# Design review: a nanobody against succinate dehydrogenase assembly factor 2

The target is succinate dehydrogenase assembly factor 2 from Orientia tsutsugamushi, or possibly one domain of it.

Target sequence: MIYRATYRGCKESDLLLSKFLSKHLEFLSDKELLDFALILDCDDKDVYEWTTNKKPSPKHLNKKLISMLKSIEQL

Starting nanobody: EVQLVESGGGLVQPGRSLTLSCAASGFPVIHNFMGWYRQAPGKQRELVAAIYSHRPISADSVKGRFTISRDNAKNSIYLQMNSLRPEDTALYYCAAFVFGYGRAYWGQGTQVTVSS

The predicted pose of the binder on its target:
């Protein structure tokens, strides 16, 4: 991938999302996994901005999952 | 080079069944998040079913009627749609979240029309 740098915000949110699944998958309920799929469908830059506290997440997204994602980000 | 090619859509009568197929290339479907989405005219695209690892799930709106499955040898996913209703009429998309690339990949869609 010659232009991975052009997806820098996307790369960072993609790593965050993959770490989340690696850590939590076996403990998520079916509802929580469906709710996570809604987060996957969102713009990667928005996900990055929500999890780094640049802007608030939309009210329709699972707040527990957003909080768990913030815990993995930690920067 | 990621490609998703949906097939199996068509015109069916209410109450009938239909199976959608999605052949993936450029990545293995195993270990990636795969899903079926649909979009009806004038509506937002909505998730219908997803599979990750060994966990198939269906959205509440189709639970009990639609089931996702995966065949790793054929590098494909399927959507079994039972008890079809006119409100299931939509363009159905296969989607993949391929880890390492930061975005979902989408097929062209296959039309399902449920009408008498």
């Amino acid at each position: 991938m010659i232009y991975r740098a052009t997806y820098r915000g996307c790369k960072e949110s993609d790593l965050l999302l993959s770490k989340f699944l690696s850590k939590h998958l076996e403990f998520l309920s079916d509802k929580e996994l469906l709710d996570f799929a809604l987060i996957l469908d969102c713009d990667d830059k928005d996900v990055y901005e929500w999890t780094t506290n640049k802007k608030p997440s939309p009210k329709h997204l699972n707040k527990k999952l957003i909080s768990m994602l913030k815990s993995i980000e930690q920067l | 080079e990621v490609q998703l090619v949906e097939s199996g859509g068509g015109l069916v009568q209410p109450g009938r069944s239909l199976t959608l197929s999605c052949a993936a290339s450029g990545f293995p479907v195993i270990h990636n998040f795969m899903g079926w989405y649909r979009q009806a005219p004038g509506k937002q695209r909505e998730l219908v079913a997803a599979i990750y690892s060994h966990r198939p799930i269906s959205a509440d709106s189709v639970k009990g009627r639609f089931t996702i499955s995966r065949d790793n040898a054929k590098n494909s996913i399927y959507l079994q749609m039972n008890s079809l209703r006119p409100e299931d009429t939509a363009l159905y998309y296969c989607a993949a979240f391929v880890f390492g690339y930061g975005r979902a990949y989408w097929g062209q869609g296959t039309q399902v029309t449920v009408s008498s």

Residues are numbered sequentially along each chain, without an antibody numbering scheme. All structures here, and every verdict on whether a swap helps, harms or leaves binding alone, come from computation rather than measurement.

The site is largely helical. Its hydrophobic surface includes Leu17, Leu21, Leu25, Leu33, Leu34, Ala37 and Leu40, accompanied by the acidic Asp14, Asp30, Asp41 and Asp44. The nanobody meets it with all three CDR loops and the framework residue Leu47. Each variant makes one swap in the nanobody and is compared with the working design, the best one up to that point.

## CDR2 and the target's Leu25 to Leu34 stretch

Swapping Ile57 to Val in CDR2 makes predicted binding stronger. Both side chains rest against the target's Asp30, Leu33 and Leu34, so the contacts do not explain the gain, though valine, a carbon smaller, may fit more easily. Val57 enters the working design.

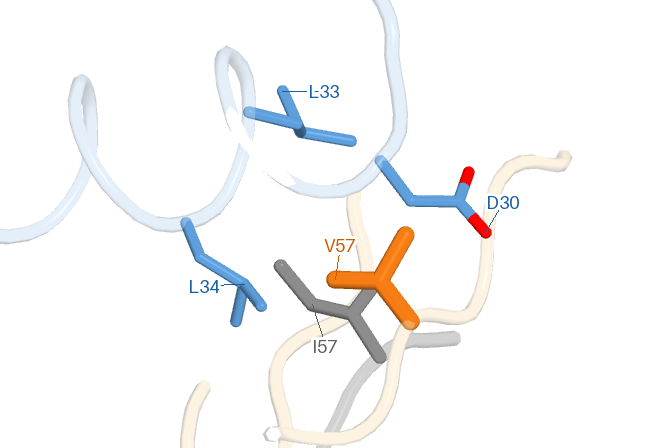
Ile57 to Val, with the old side chain in gray, the new one in orange and the target's Asp30, Leu33 and Leu34 in blue. Each close-up shows one of several predicted models, with close polar atoms joined by dashes; the text follows the consensus of the predictions, so the two can differ.

With Ser53 to Leu, also in CDR2, computed binding stays about the same. Serine only grazes the target's Leu25, whereas leucine settles against it, as does the neighboring nanobody residue His54. Elsewhere, the nanobody's Arg45 loses a salt bridge to the target's Asp41, which may offset the added packing. Ser53 stays.

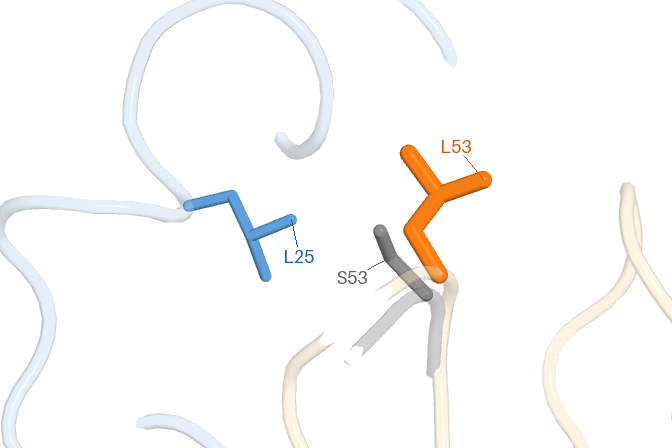
Ser53 to Leu, beside the target's Leu25.

## CDR3 near Asp14, and CDR2 near Leu34

Changing Gly102 to Tyr in CDR3 makes the modelled interaction far weaker. Glycine lies just within reach of the target's Asp14 and Asp44, while the tyrosine variant cannot be placed reliably on the target. The ring may crowd this spot, or the loop may need glycine's backbone freedom. The swap is dropped.

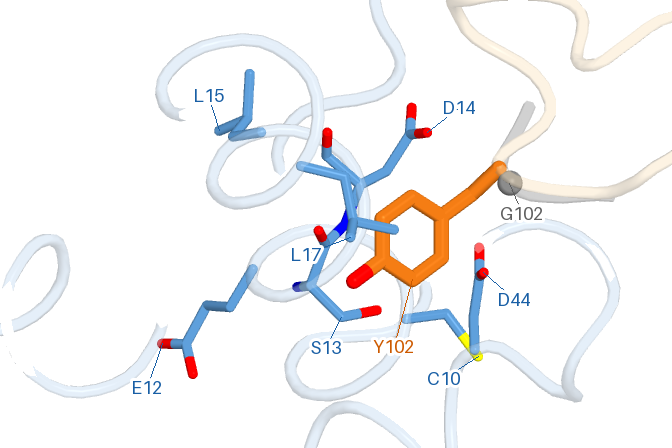
Gly102 to Tyr, laid onto the earlier design's pose, with target residues including Asp14, Leu17 and Asp44.

Val57 to Asn sends computed binding down sharply. Valine's contacts with the target's Asp30, Leu33 and Leu34 give way to an uncertain binding arrangement. Asparagine is similar in size, so the likely cost is putting a polar amide against two leucine side chains that cannot hydrogen bond with it. Val57 is retained.

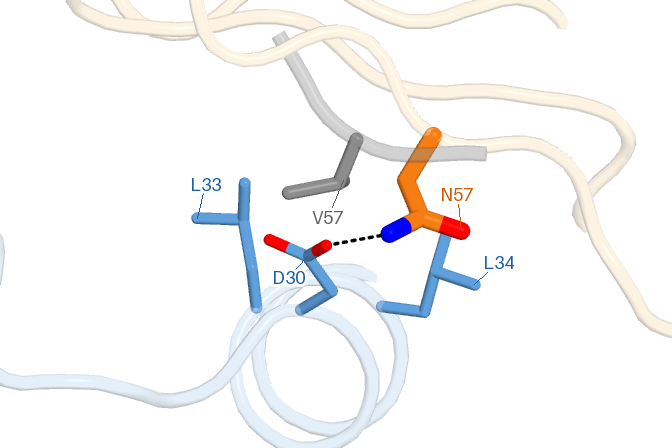
Val57 to Asn, with the target's Asp30, Leu33 and Leu34.

Predicted binding is essentially unchanged by Tyr101 to Phe in CDR3. Either residue hydrogen bonds to the target's Asp14 through its backbone, which probably explains why the side-chain hydroxyl is dispensable. The working design keeps Tyr101.

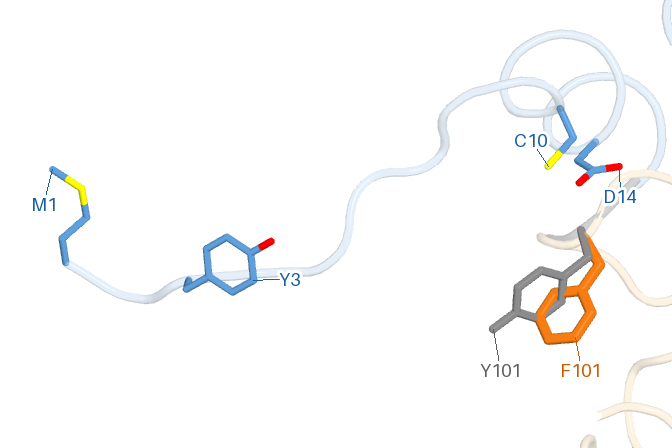
Tyr101 to Phe, shown with the target's Met1, Tyr3, Cys10 and Asp14.

## CDR1 and the surface around Ala37

After a swap of Phe33 to Val in CDR1, predicted binding is much weaker. The phenyl ring spans the target's Leu33, Ala37 and Leu40, on successive turns of a helix, and without it no dependable complex emerges. Valine is hydrophobic too, but presumably too short to cover that surface. Phe33 remains.

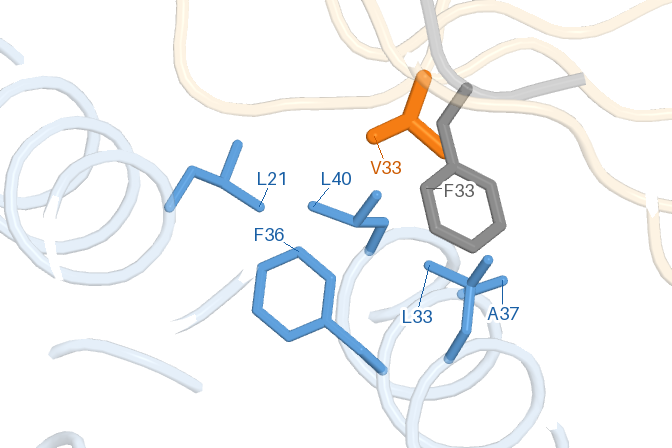
Phe33 to Val, among the target's Leu21, Leu33, Phe36, Ala37 and Leu40.

## CDR3 across Asp14, Leu17 and Asp41

Computed binding goes far down with Gly102 to Asn. Where glycine sits lightly by the target's Asp14 and Asp44, the variant has no trustworthy placement, and it is set aside. Asparagine is smaller and more polar than tyrosine, which suggests that the difficulty goes beyond aromatic bulk.

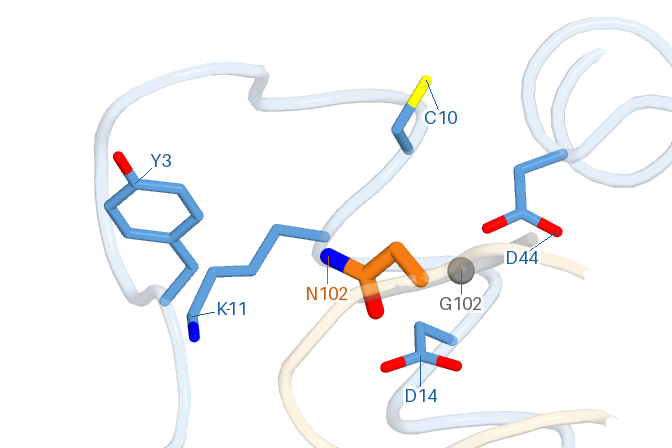
Gly102 to Asn, overlaid on the earlier design's pose, with the target's Tyr3, Cys10, Lys11, Asp14 and Asp44.

Phe99 to Ser leaves the modelled interaction much weaker. Phenylalanine lies across the target's Leu17, Ser18, Leu21 and Leu40, while the serine variant's position on the target is unresolved. A small polar group probably leaves this hydrophobic patch uncovered, and the swap is not kept.

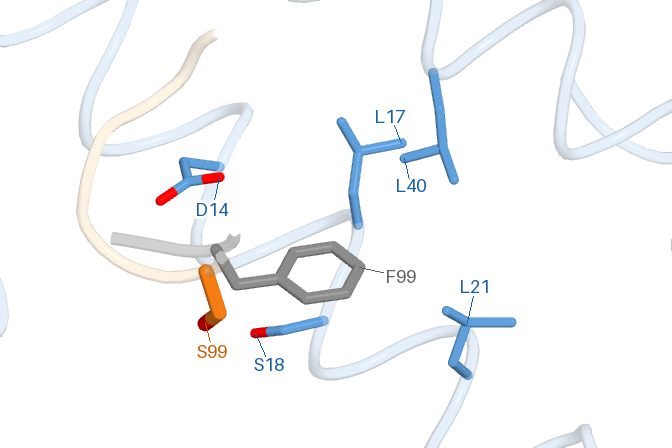
Phe99 to Ser, laid onto the earlier design's pose, with the target's Asp14, Leu17, Ser18, Leu21 and Leu40.

For Phe99 to Met, predicted binding is also far weaker. Methionine preserves hydrophobic character, yet no reliable complex shows it taking over the ring's contacts. The patch seems to need the broad, rigid shape of phenylalanine, so Phe99 stays.

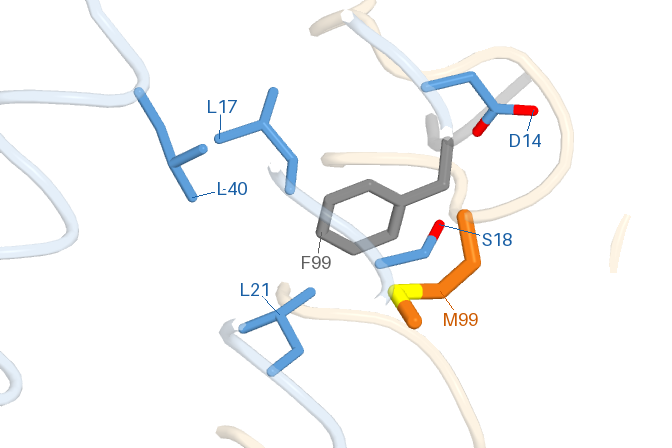
Phe99 to Met, facing the target's Asp14, Leu17, Ser18, Leu21 and Leu40.

Swapping Ala104 to Gln makes the modelled interaction far stronger. Alanine scarcely reaches the target's Asp41, whereas glutamine forms a hydrogen bond with it. The longer side chain can bring an amide donor to the carboxylate, a plausible source of the gain. Gln104 joins Val57 in the working design.

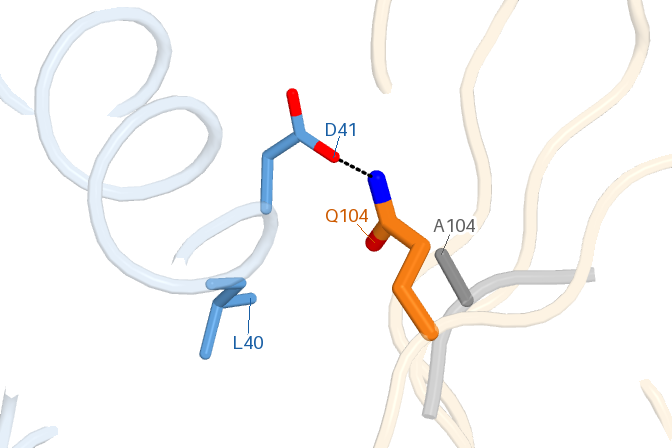
Ala104 to Gln, next to the target's Leu40 and Asp41.

## CDR1 at the margin of the site

With Phe27 to Tyr, computed binding goes down steeply. Neither residue holds a steady contact with the target, but two CDR2 contacts disappear: the hydrogen bond from His54 to the target's Glu26, and the packing of Arg55 against the target's Leu25. The effect looks indirect, perhaps because the added hydroxyl disturbs how the loops sit together. Phe27 is kept.

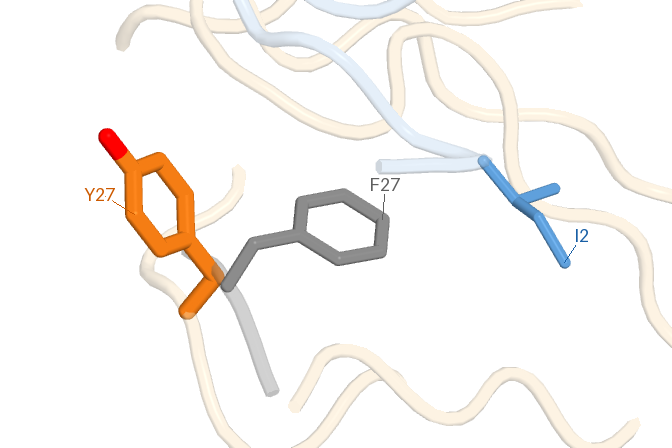
Phe27 to Tyr, shown with the target's Ile2.

## CDR3 and CDR2 on the leucine surface

Predicted binding is stronger when CDR3 takes the swap Phe97 to Tyr. Both rings lean on the target's Leu17 and Leu40, and no new hydrogen bond appears, so the contacts leave the gain unexplained. The hydroxyl may simply suit the polar surroundings of those leucines. Tyr97 is carried forward.

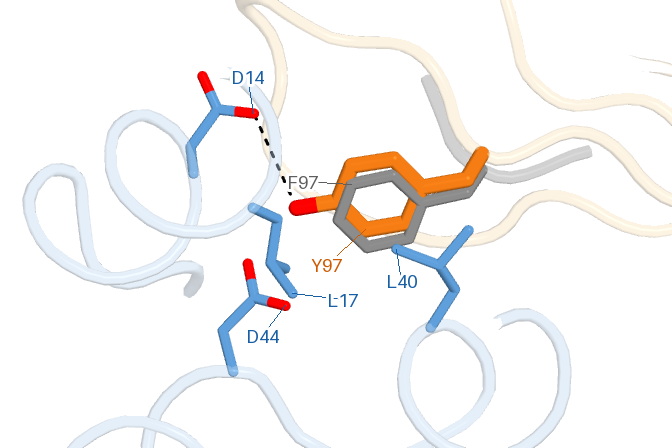
Phe97 to Tyr, among the target's Asp14, Leu17, Leu40 and Asp44.

Val57 to Ala leaves computed binding roughly level. Alanine still meets the target's Asp30 and Leu34 but loses Leu33, while the nanobody's Phe33 picks up the target's Phe36. Taken with the isoleucine and asparagine results, this suggests that a small nonpolar side chain matters more here than filling space. Val57 stays in place.

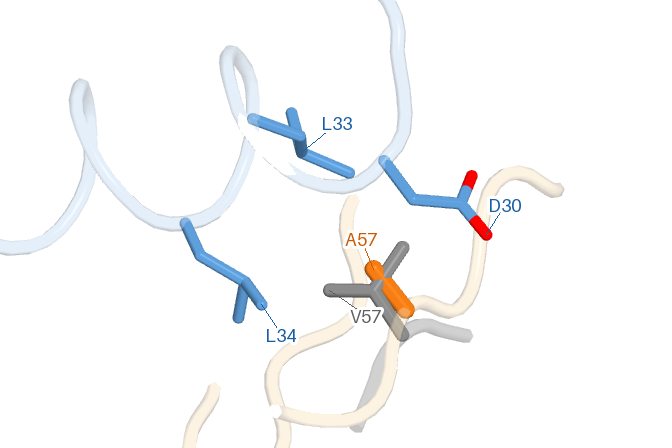
Val57 to Ala, beside the target's Asp30, Leu33 and Leu34.

## The loops along Asp14 to Leu25

The modelled interaction gets weaker with Gly102 to His. Compared with glycine's faint contacts, histidine does much more: it presses against the target's Tyr7, Cys10, Lys11 and Asp14, and hydrogen bonds to Asp14. The nanobody's Tyr97 also gains packing and a hydrogen bond with the target's Asp44. Crowding or loop strain may outweigh these additions, an inference that also fits tyrosine and asparagine at this position. Gly102 remains.

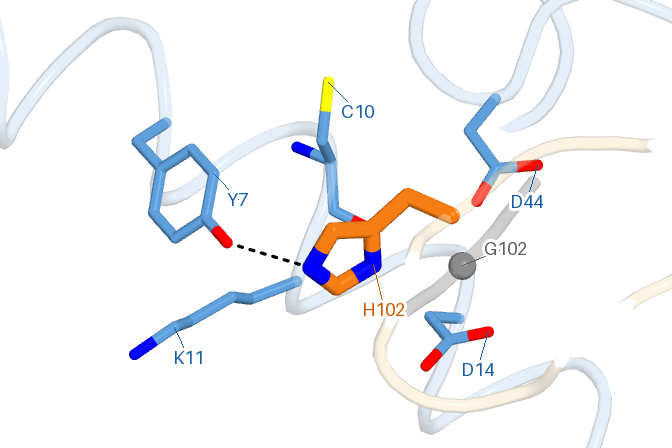
Gly102 to His, with the target's Tyr7, Cys10, Lys11, Asp14 and Asp44.

Changing Tyr52 to Asp in CDR2 makes predicted binding far weaker. Tyrosine covers the target's Leu21 and Leu25, and the aspartate variant finds no convincing seat on the target. The swap both removes a ring and brings negative charge to an acidic site, and either could contribute. Tyr52 is retained.

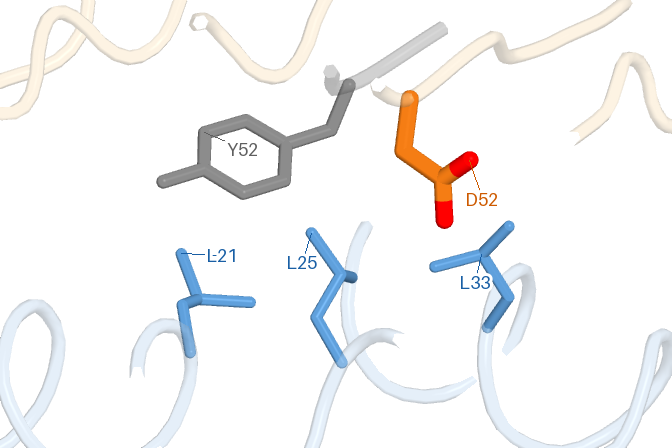
Tyr52 to Asp, near the target's Leu21, Leu25 and Leu33.

Tyr101 to Arg has little effect on computed binding. In this working design, tyrosine only brushes the target's Asp14, and arginine does the same, forming no salt bridge despite its charge. The nanobody's Gln104 adds some packing with the target's Asp41, without evident benefit. Tyr101 stays.

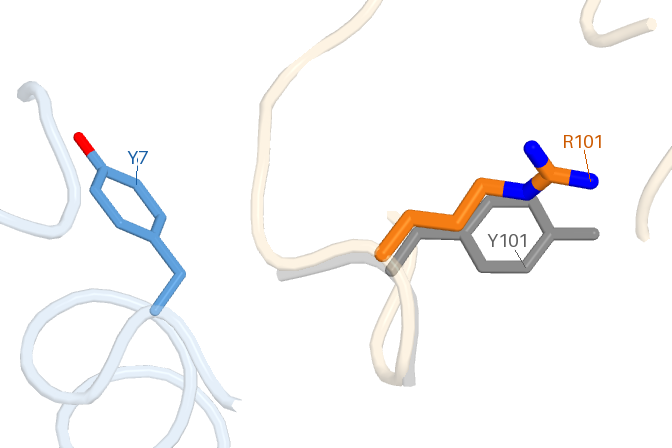
Tyr101 to Arg, shown with the target's Tyr7.

## The whole interface

The best design of the series combines Ile57 to Val, Ala104 to Gln and Phe97 to Tyr. Its predicted binding is far stronger than that of the starting nanobody, and its interface is modelled with confidence.

Final nanobody: EVQLVESGGGLVQPGRSLTLSCAASGFPVIHNFMGWYRQAPGKQRELVAAIYSHRPVSADSVKGRFTISRDNAKNSIYLQMNSLRPEDTALYYCAAYVFGYGRQYWGQGTQVTVSS

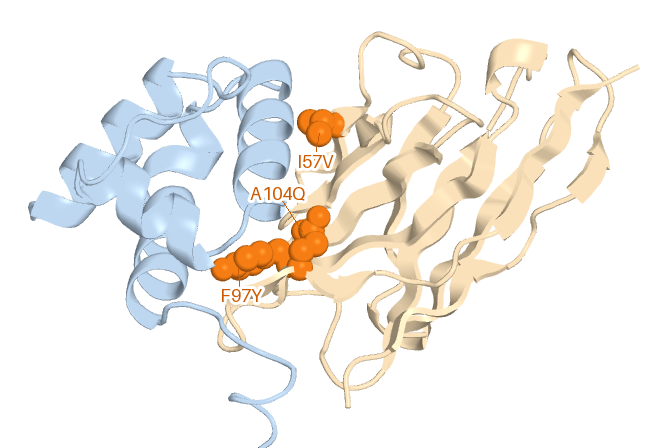
The whole final complex, with the target in pale blue, the nanobody in pale orange and the side chains that differ from the start as orange spheres.

The predictions favor a binder that lays aromatic rings over the target's leucines: Phe33 on Leu33, Ala37 and Leu40; Tyr52 on Leu21 and Leu25; Phe99 on Leu17, Ser18 and Leu21; and Tyr97, preferred to phenylalanine, on Leu17 and Leu40. Nanobody position 57 does best with a small nonpolar residue, valine or alanine.

They also favor polar partners for the target's aspartates, especially Gln104 for Asp41. The backbone of Gly100 hydrogen bonds to the target's Asp14, while Arg55 forms a salt bridge with the target's Asp30 and hydrogen bonds to its backbone at Leu25 and Leu28. Framework Leu47 covers the target's Leu34 and Leu38. No variant alters Gly100, Arg55 or Leu47, so their value is inferred from contacts alone.

On the nanobody, positions 53 and 101 tolerate the swaps tried but gain nothing from them. The predictions argue against giving up the rings at 33, 52 or 99, placing a polar amide at 57, adding a hydroxyl to Phe27, or replacing Gly102, even with a residue that makes more contacts.